# Minibinder design review: a putative Se/S carrier protein-like target

The target was a putative Se/S carrier protein-like domain-containing protein from Gammaproteobacteria, possibly represented here by a single domain.

Target sequence: MTASAVTAMDYIVTFTSSHFALKAESALKKAGMASRLISAPRAISSQCGFCLLLENCDCQDLANKLELLTVAFSHIYTRQLIDGVKHYAQQD

Starting 66-residue minibinder: MSIPEILAKLKMFIDAIVEQYYLLVAAAEAGDLRSAQRSADKVKNNFGGVAYLFEELDKEIERENN

Folding the sequences together gives this model.
């Protein structure tokens, strides 16, 4: 890719229920979007203790994409590695 | 989801339930009811995920038997 890579980011999606996280992972897979279920980082509040990580995702307006897939989610965060330290920023 | 994937996810949720249960007990013994409630809620929530995964396991076993 010769263009800037700033459009490809790591995203974390939180859920009120682990049931919704599992359903969301399935819906994303069917839509061709890779995700992994992980334990929620300490910096991120999650009611179920788990979240989805979408690594290196070229996802302009991820919230809108999740809504179009009828994914029940709570919040979206970006994850950045700055000087070897992970930083999380709430996007909604 | 394949059967190995379902089993791996089940292990994740079961391990989390056990961890949160011990945190619940410790918080209750310390009189920290706010922490106890948070741990209890996570346990309850993760049982929902376990139940969902067992439904998925049943479906996958049925599919592979046919």
């Amino acid at each position: 890719m010769t263009a800037s890579a700033v459009t490809a980011m790591d995203y974390i999606v939180t859920f009120t229920s682990s049931h919704f996280a599992l359903k969301a992972e399935s819906a994303l897979k069917k839509a061709g979007m890779a995700s992994r279920l992980i334990s929620a980082p300490r910096a991120i509040s999650s009611q179920c203790g788990f979240c989805l990580l979408l690594e290196n995702c070229d996802c302009q307006d991820l919230a809108n994409k999740l809504e179009l897939l009828t994914v029940a989610f709570s919040h979206i965060y970006t994850r950045q590695l700055i000087d070897g330290v992970k930083h999380y920023a709430q996007q909604d | 989801m394949s059967i190995p994937e379902i089993l791996a996810k089940l292990k994740m949720f079961i391990d989390a339930i056990v961890e949160q249960y011990y945190l619940l007990v410790a918080a209750a013994e310390a009189g920290d009811l706010r922490s106890a409630q948070r741990s209890a809620d996570k346990v309850k929530n993760n049982f929902g995920g376990v139940a969902y995964l067992f439904e998925e396991l049943d479906k996958e076993i049925e599919r592979e038997n046919n």

The target site combined a helical face (Ser18, His19, Leu22, Lys23, Glu25), hydrophobic strand residues (Leu37, Ile38, Phe50) and loops at Thr16–Ser17 and Ser46–Gly49. All structures and binding effects were computed, and would need testing by experiment. Substitutions always refer to the binder, and each design was made from the running best and compared with it.

## 1. p.Asn45Tyr/p.Asn46Ser

In helix 2, binder Asn45 hydrogen-bonded to target Thr16 and Ser18, while Asn46 bonded to the target's Cys48 backbone and lay against Phe50. Predicted affinity fell. Tyr45 spread across both target loops, but Ser46 only grazed target Ser18, suggesting that broader packing did not replace the asparagines' interactions.

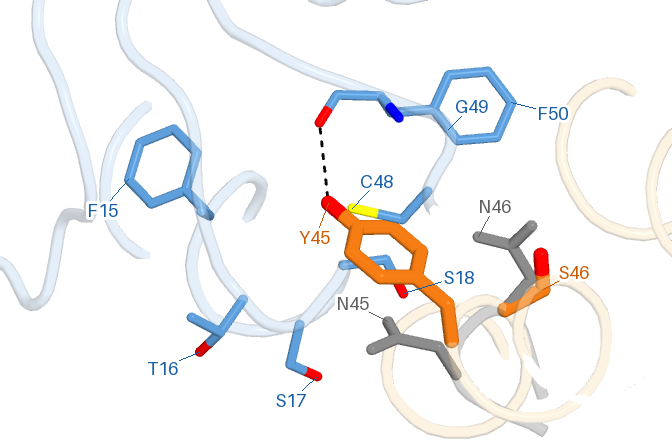
Close-up of p.Asn45Tyr/p.Asn46Ser near target Thr16, Ser18, Cys48 and Phe50, with old side chains gray, new ones orange and target residues blue. These views use one predicted model apiece and draw its polar contacts as dashes; the text counts only contacts that most of the models share.

## 2. p.Asn45Gln/p.Gly48Ser

Binder Asn45 bridged the target loops, and nearby Gly48 skimmed target Ser18 and His19. The pair was predicted to be tolerated, without improvement, and was not kept. Binder Ser48 hydrogen-bonded to target His19, perhaps offsetting Gln45's missing bond to target Thr16.

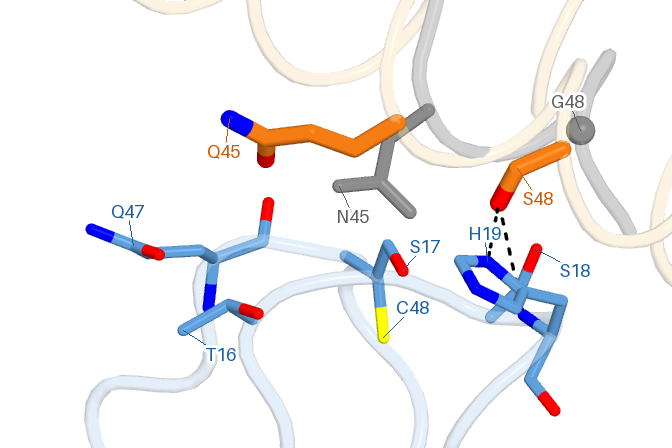
Substitutions p.Asn45Gln/p.Gly48Ser beside target Thr16, Ser18, His19 and Cys48.

## 3. p.Asp41Asn/p.Asn66Gln

Neither Asp41 in binder helix 2 nor the terminal Asn66 touched the target consistently. Predicted affinity rose, and this design became the running best. Asn41 only brushed target Gln47, and Gln66 stayed free. The contacts did not explain the gain, although removing a negative charge near the loop may have helped.

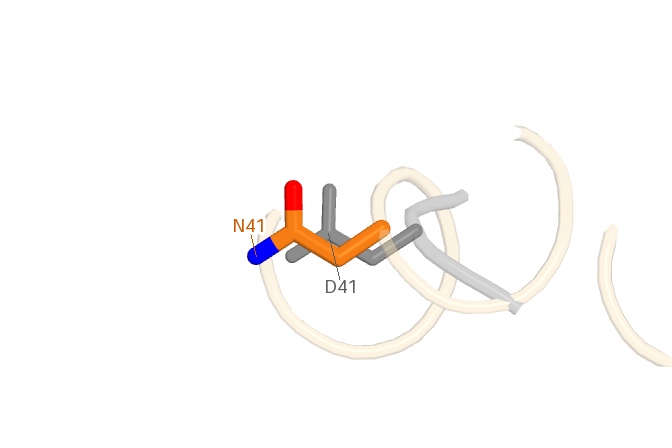
Substitution p.Asp41Asn, with no target residue near enough to draw.

## 4. p.Met12Glu/p.Tyr52Ile

Met12 in binder helix 1 rested on target Leu37 and Phe50, while Tyr52 in helix 2 covered target His19, Leu22 and Lys23. The change was predicted to be severely damaging, and no reliable binding arrangement emerged. A carboxylate facing hydrophobic strands, loss of the aromatic ring, or both could have been responsible.

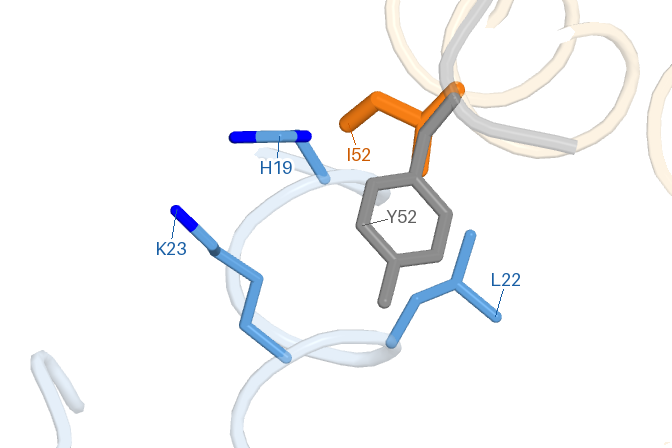
Substitution p.Tyr52Ile overlaid on the earlier pose, with target His19, Leu22 and Lys23.

## 5. p.Lys42Gln/p.Asn45His

Binder Lys42 lightly touched target Ser46 and Gln47, and Asn45 bonded to the target's Thr16 and Gln47 backbones. Predicted affinity decreased sharply. Gln42 remained peripheral, while His45 kept the Thr16 bond but lost that to Gln47. A rigid ring may have fitted poorly between the loops.

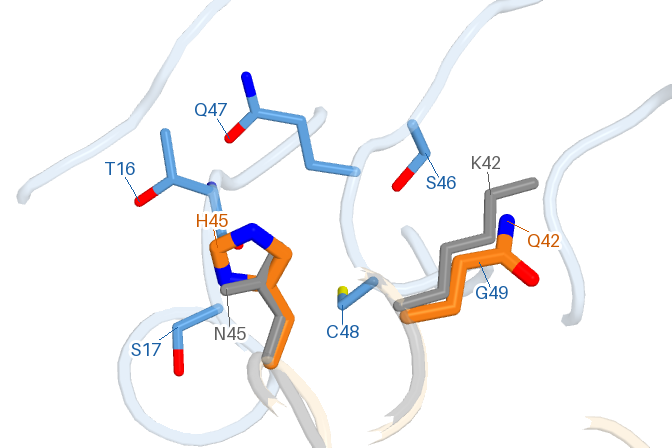
Substitutions p.Lys42Gln/p.Asn45His with target Thr16, Ser17 and Ser46–Gly49.

## 6. p.Lys42Met/p.Asn46Thr

Binder Lys42 skirted the target loop, while Asn46 engaged target Ser18, Cys48 and Phe50. Predicted affinity was essentially unchanged, so the running best stood. Met42 made only glancing contacts, and Thr46 retained just its backbone bond to Ser18. New contacts elsewhere, including binder Lys9 against target Leu22, may have compensated.

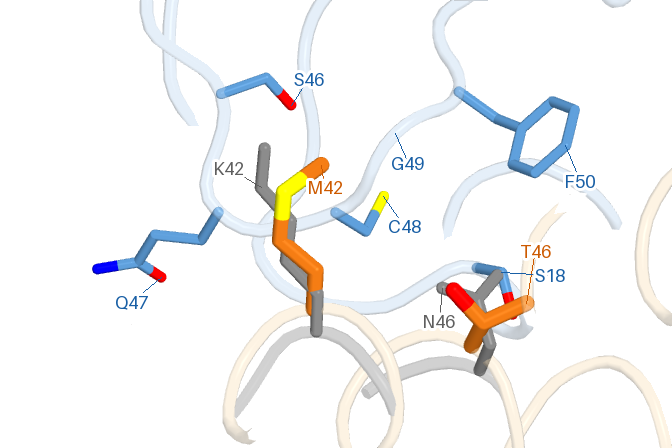
Substitutions p.Lys42Met/p.Asn46Thr near target Ser18 and Ser46–Phe50.

## 7. p.Lys9Arg/p.Tyr52Arg

Lys9 in binder helix 1 formed a salt bridge with target Glu25 and touched Leu37; binder Tyr52 lay along the target helix. The pair was computed to be strongly unfavorable. Arg9 kept only the salt bridge, Arg52 kept tyrosine's partners, and binder Asn45 and Asn46 lost hydrogen bonds. Positive charge beside target Lys23 was plausibly a poor replacement for aromatic packing.

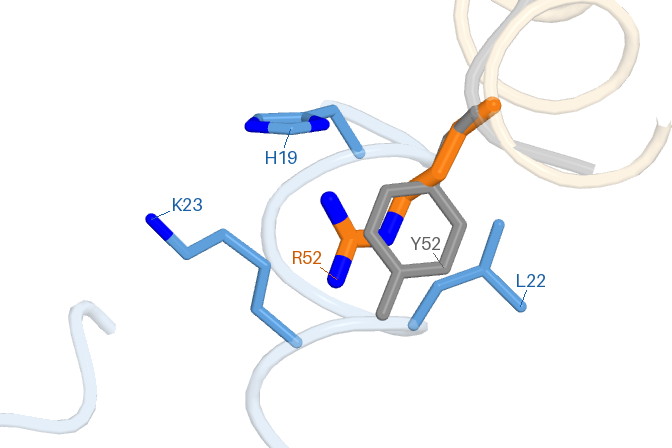
Substitution p.Tyr52Arg against target His19, Leu22 and Lys23.

## 8. p.Lys9His/p.Asn46Leu

Binder Lys9 paired with target Glu25, and Asn46 bonded to target Ser18 and Cys48. Predicted affinity held roughly level, and neither substitution was kept. His9 hydrogen-bonded to Glu25, and Leu46 retained only packing against target Phe50. A new salt bridge from binder Glu5 to target Lys29 may have balanced the losses.

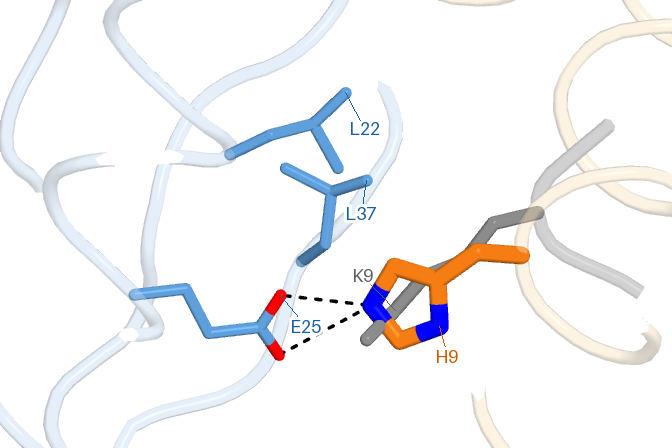
Substitution p.Lys9His with target Leu22, Glu25 and Leu37.

## 9. p.Gly49Ser/p.Tyr52Lys

The backbone of binder Gly49 bonded to target Ser18, one turn from where Tyr52 met the target helix. Predicted affinity fell steeply, and the binder could not be placed reliably. Serine may have crowded a close approach, or lysine may have been repelled by target Lys23.

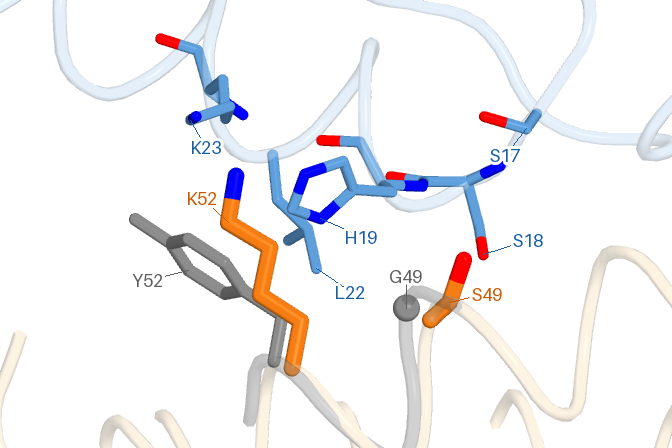
Substitutions p.Gly49Ser/p.Tyr52Lys overlaid on the earlier pose, near target Ser18, His19, Leu22 and Lys23.

## 10. p.Phe13Tyr/p.Leu53Phe

Phe13 in binder helix 1 sat among target Ser18, Leu22, Leu37 and Phe50; binder Leu53 also touched Leu22. These substitutions were predicted to be highly damaging. No dependable complex emerged, possibly because the larger side chains overfilled the space around Leu22.

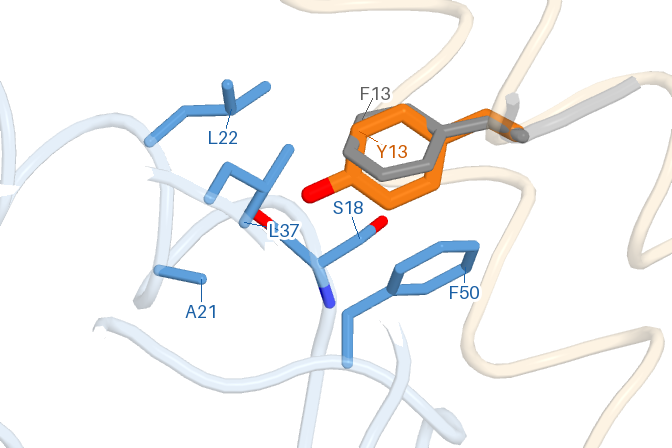
Substitution p.Phe13Tyr overlaid on the earlier pose, among target Ser18, Leu22, Leu37 and Phe50.

## 11. p.Asn41Gln/p.Asn45Tyr

Binder Asn41 grazed target Gln47, while Asn45 bonded to both target loops. Predicted affinity decreased greatly. Gln41 bonded to Gln47 and Tyr45 to the target's Phe50 backbone, but binder Asn46 lost its bonds to target Ser18 and Cys48. The bulky ring may have displaced its neighbor.

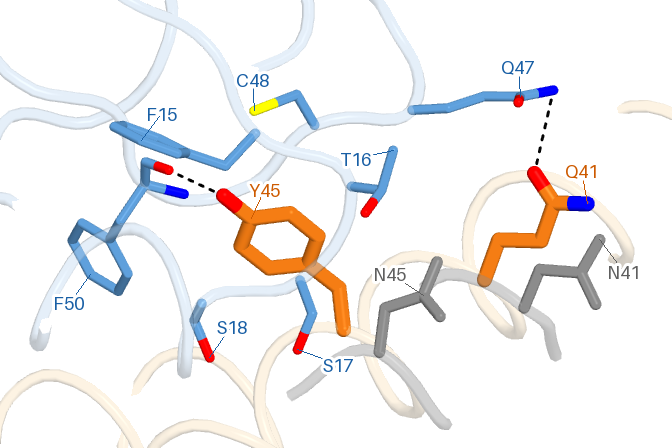
Substitutions p.Asn41Gln/p.Asn45Tyr near target Thr16, Ser18, Gln47 and Phe50.

## 12. p.Arg34Lys/p.Asn46Ser

In binder helix 2, Arg34 had no lasting target partner, whereas Asn46 met target Ser18, Cys48 and Phe50. The design was computed to be unfavorable. Lys34 stayed uninvolved, and Ser46 scarcely reached Ser18 and Phe50, suggesting that serine was too small.

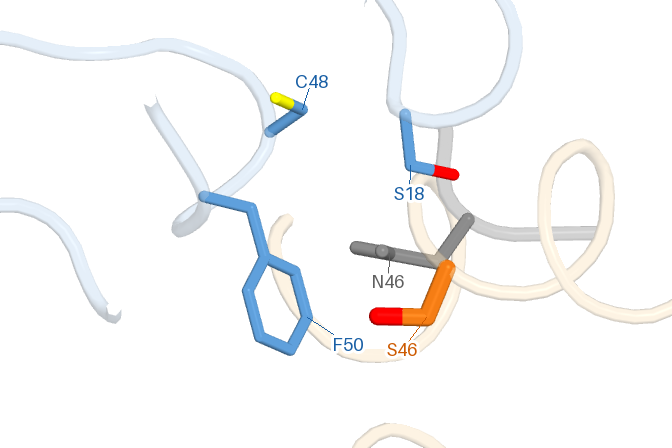
Substitution p.Asn46Ser with target Ser18, Cys48 and Phe50.

## 13. p.Ala16Phe/p.Glu29Arg

In binder helix 1, Ala16 touched target Phe50, and Glu29 lay outside the interface. Predicted affinity increased substantially, making this the running best. Phe16 extended across target Cys48, Gly49 and Phe50, while Arg29 found no stable partner. The added aromatic packing was the likelier cause, although it was not tested alone.

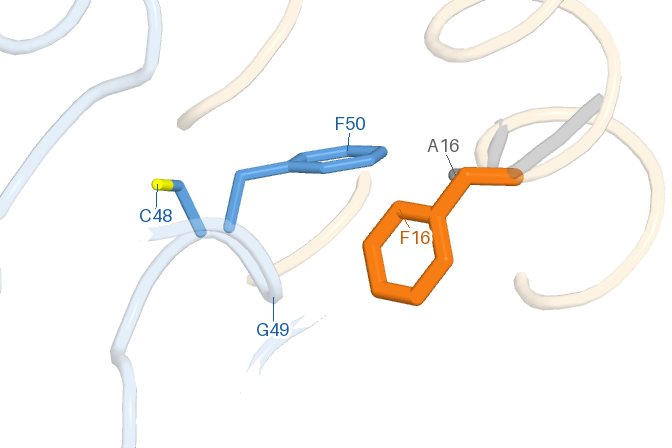
Substitution p.Ala16Phe beside target Cys48, Gly49 and Phe50.

## 14. p.Phe13Leu/p.Asn46Glu

Binder Phe13 occupied the hydrophobic patch, and Asn46 bonded to target Ser18 and the Cys48 backbone. Predicted affinity fell markedly. Leu13 lost target Leu22 and Leu37, Glu46 switched its backbone partner to target Gly49, and binder Phe16 left target Phe50. Glutamate, charged and unable to donate a side-chain hydrogen bond, may have disturbed this region.

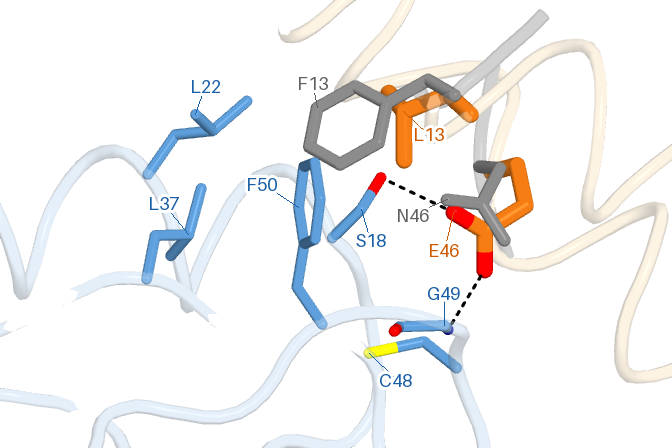
Substitutions p.Phe13Leu/p.Asn46Glu among target Ser18, Leu22, Leu37 and Cys48–Phe50.

## 15. p.Phe13Ile/p.Phe47Leu

Binder Phe13 touched target Ser18, Leu22, Leu37 and Phe50, while Phe47 in helix 2 made no persistent target contact. The pair was predicted to be advantageous and became the running best. Ile13 touched only Phe50, and Leu47 remained off the interface. The contacts did not account for the gain; repacking within the binder was one possibility.

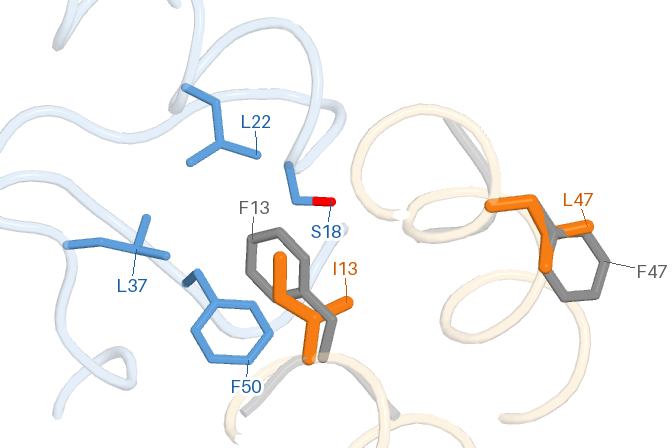
Substitutions p.Phe13Ile/p.Phe47Leu with target Ser18, Leu22, Leu37 and Phe50.

## 16. p.Ala8Glu/p.Asn46Ser

Ala8 in binder helix 1 had no regular target contact; Asn46 bonded to target Ser18 and Cys48 and leaned on Phe50. Predicted affinity decreased sharply, and the running best stood. Glu8 remained unengaged, while Ser46 bonded to Cys48 but lost Phe50 and reached Ser18 only through its backbone. Serine's small size may again have contributed.

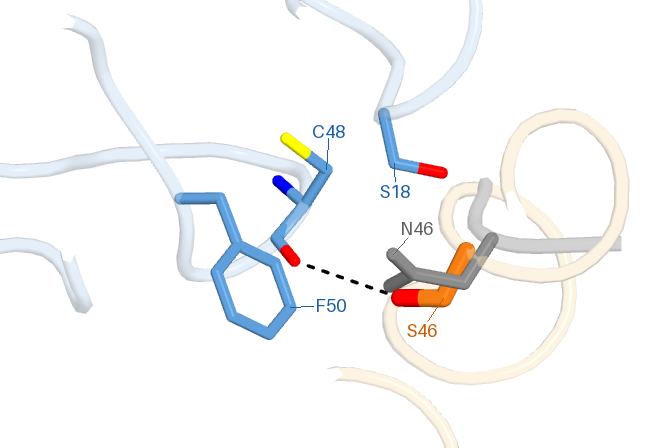
Substitution p.Asn46Ser near target Ser18, Cys48 and Phe50.

## Final design and target preferences

Design 15 was best overall, with predicted affinity far above the start. It carried p.Phe13Ile/p.Ala16Phe/p.Glu29Arg/p.Asp41Asn/p.Phe47Leu/p.Asn66Gln.

Final sequence: MSIPEILAKLKMIIDFIVEQYYLLVAAARAGDLRSAQRSANKVKNNLGGVAYLFEELDKEIERENQ

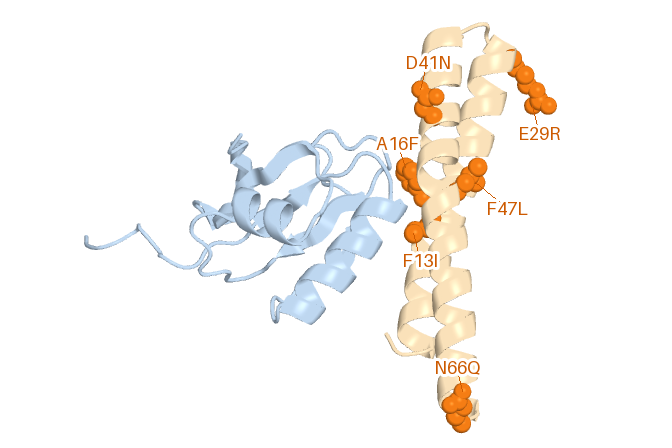
The final complex, with the target pale blue, the binder pale orange and side chains changed from the start as orange spheres.

Because substitutions came in pairs, preferences at single positions remained inferences. In binder helix 1, the predictions favored hydrophobic side chains around target Phe50: Met12, Ile13 (alongside Leu47) and an aromatic Phe16. Binder position 9 suited a polar partner for target Glu25, with lysine retained and histidine tolerated.

In binder helix 2, they favored neutral Asn41, an amide at 45 between the target loops, and Asn46, although threonine and leucine were tolerated there. Binder Gly49, Tyr52 and Leu53 were best left in place against the target helix. The predictions argued against rings at 45, serine or glutamate at 46, and isoleucine or positive charge at 52. On thinner evidence, they also disfavored glutamate at 12 and enlarging 13 and 53 together.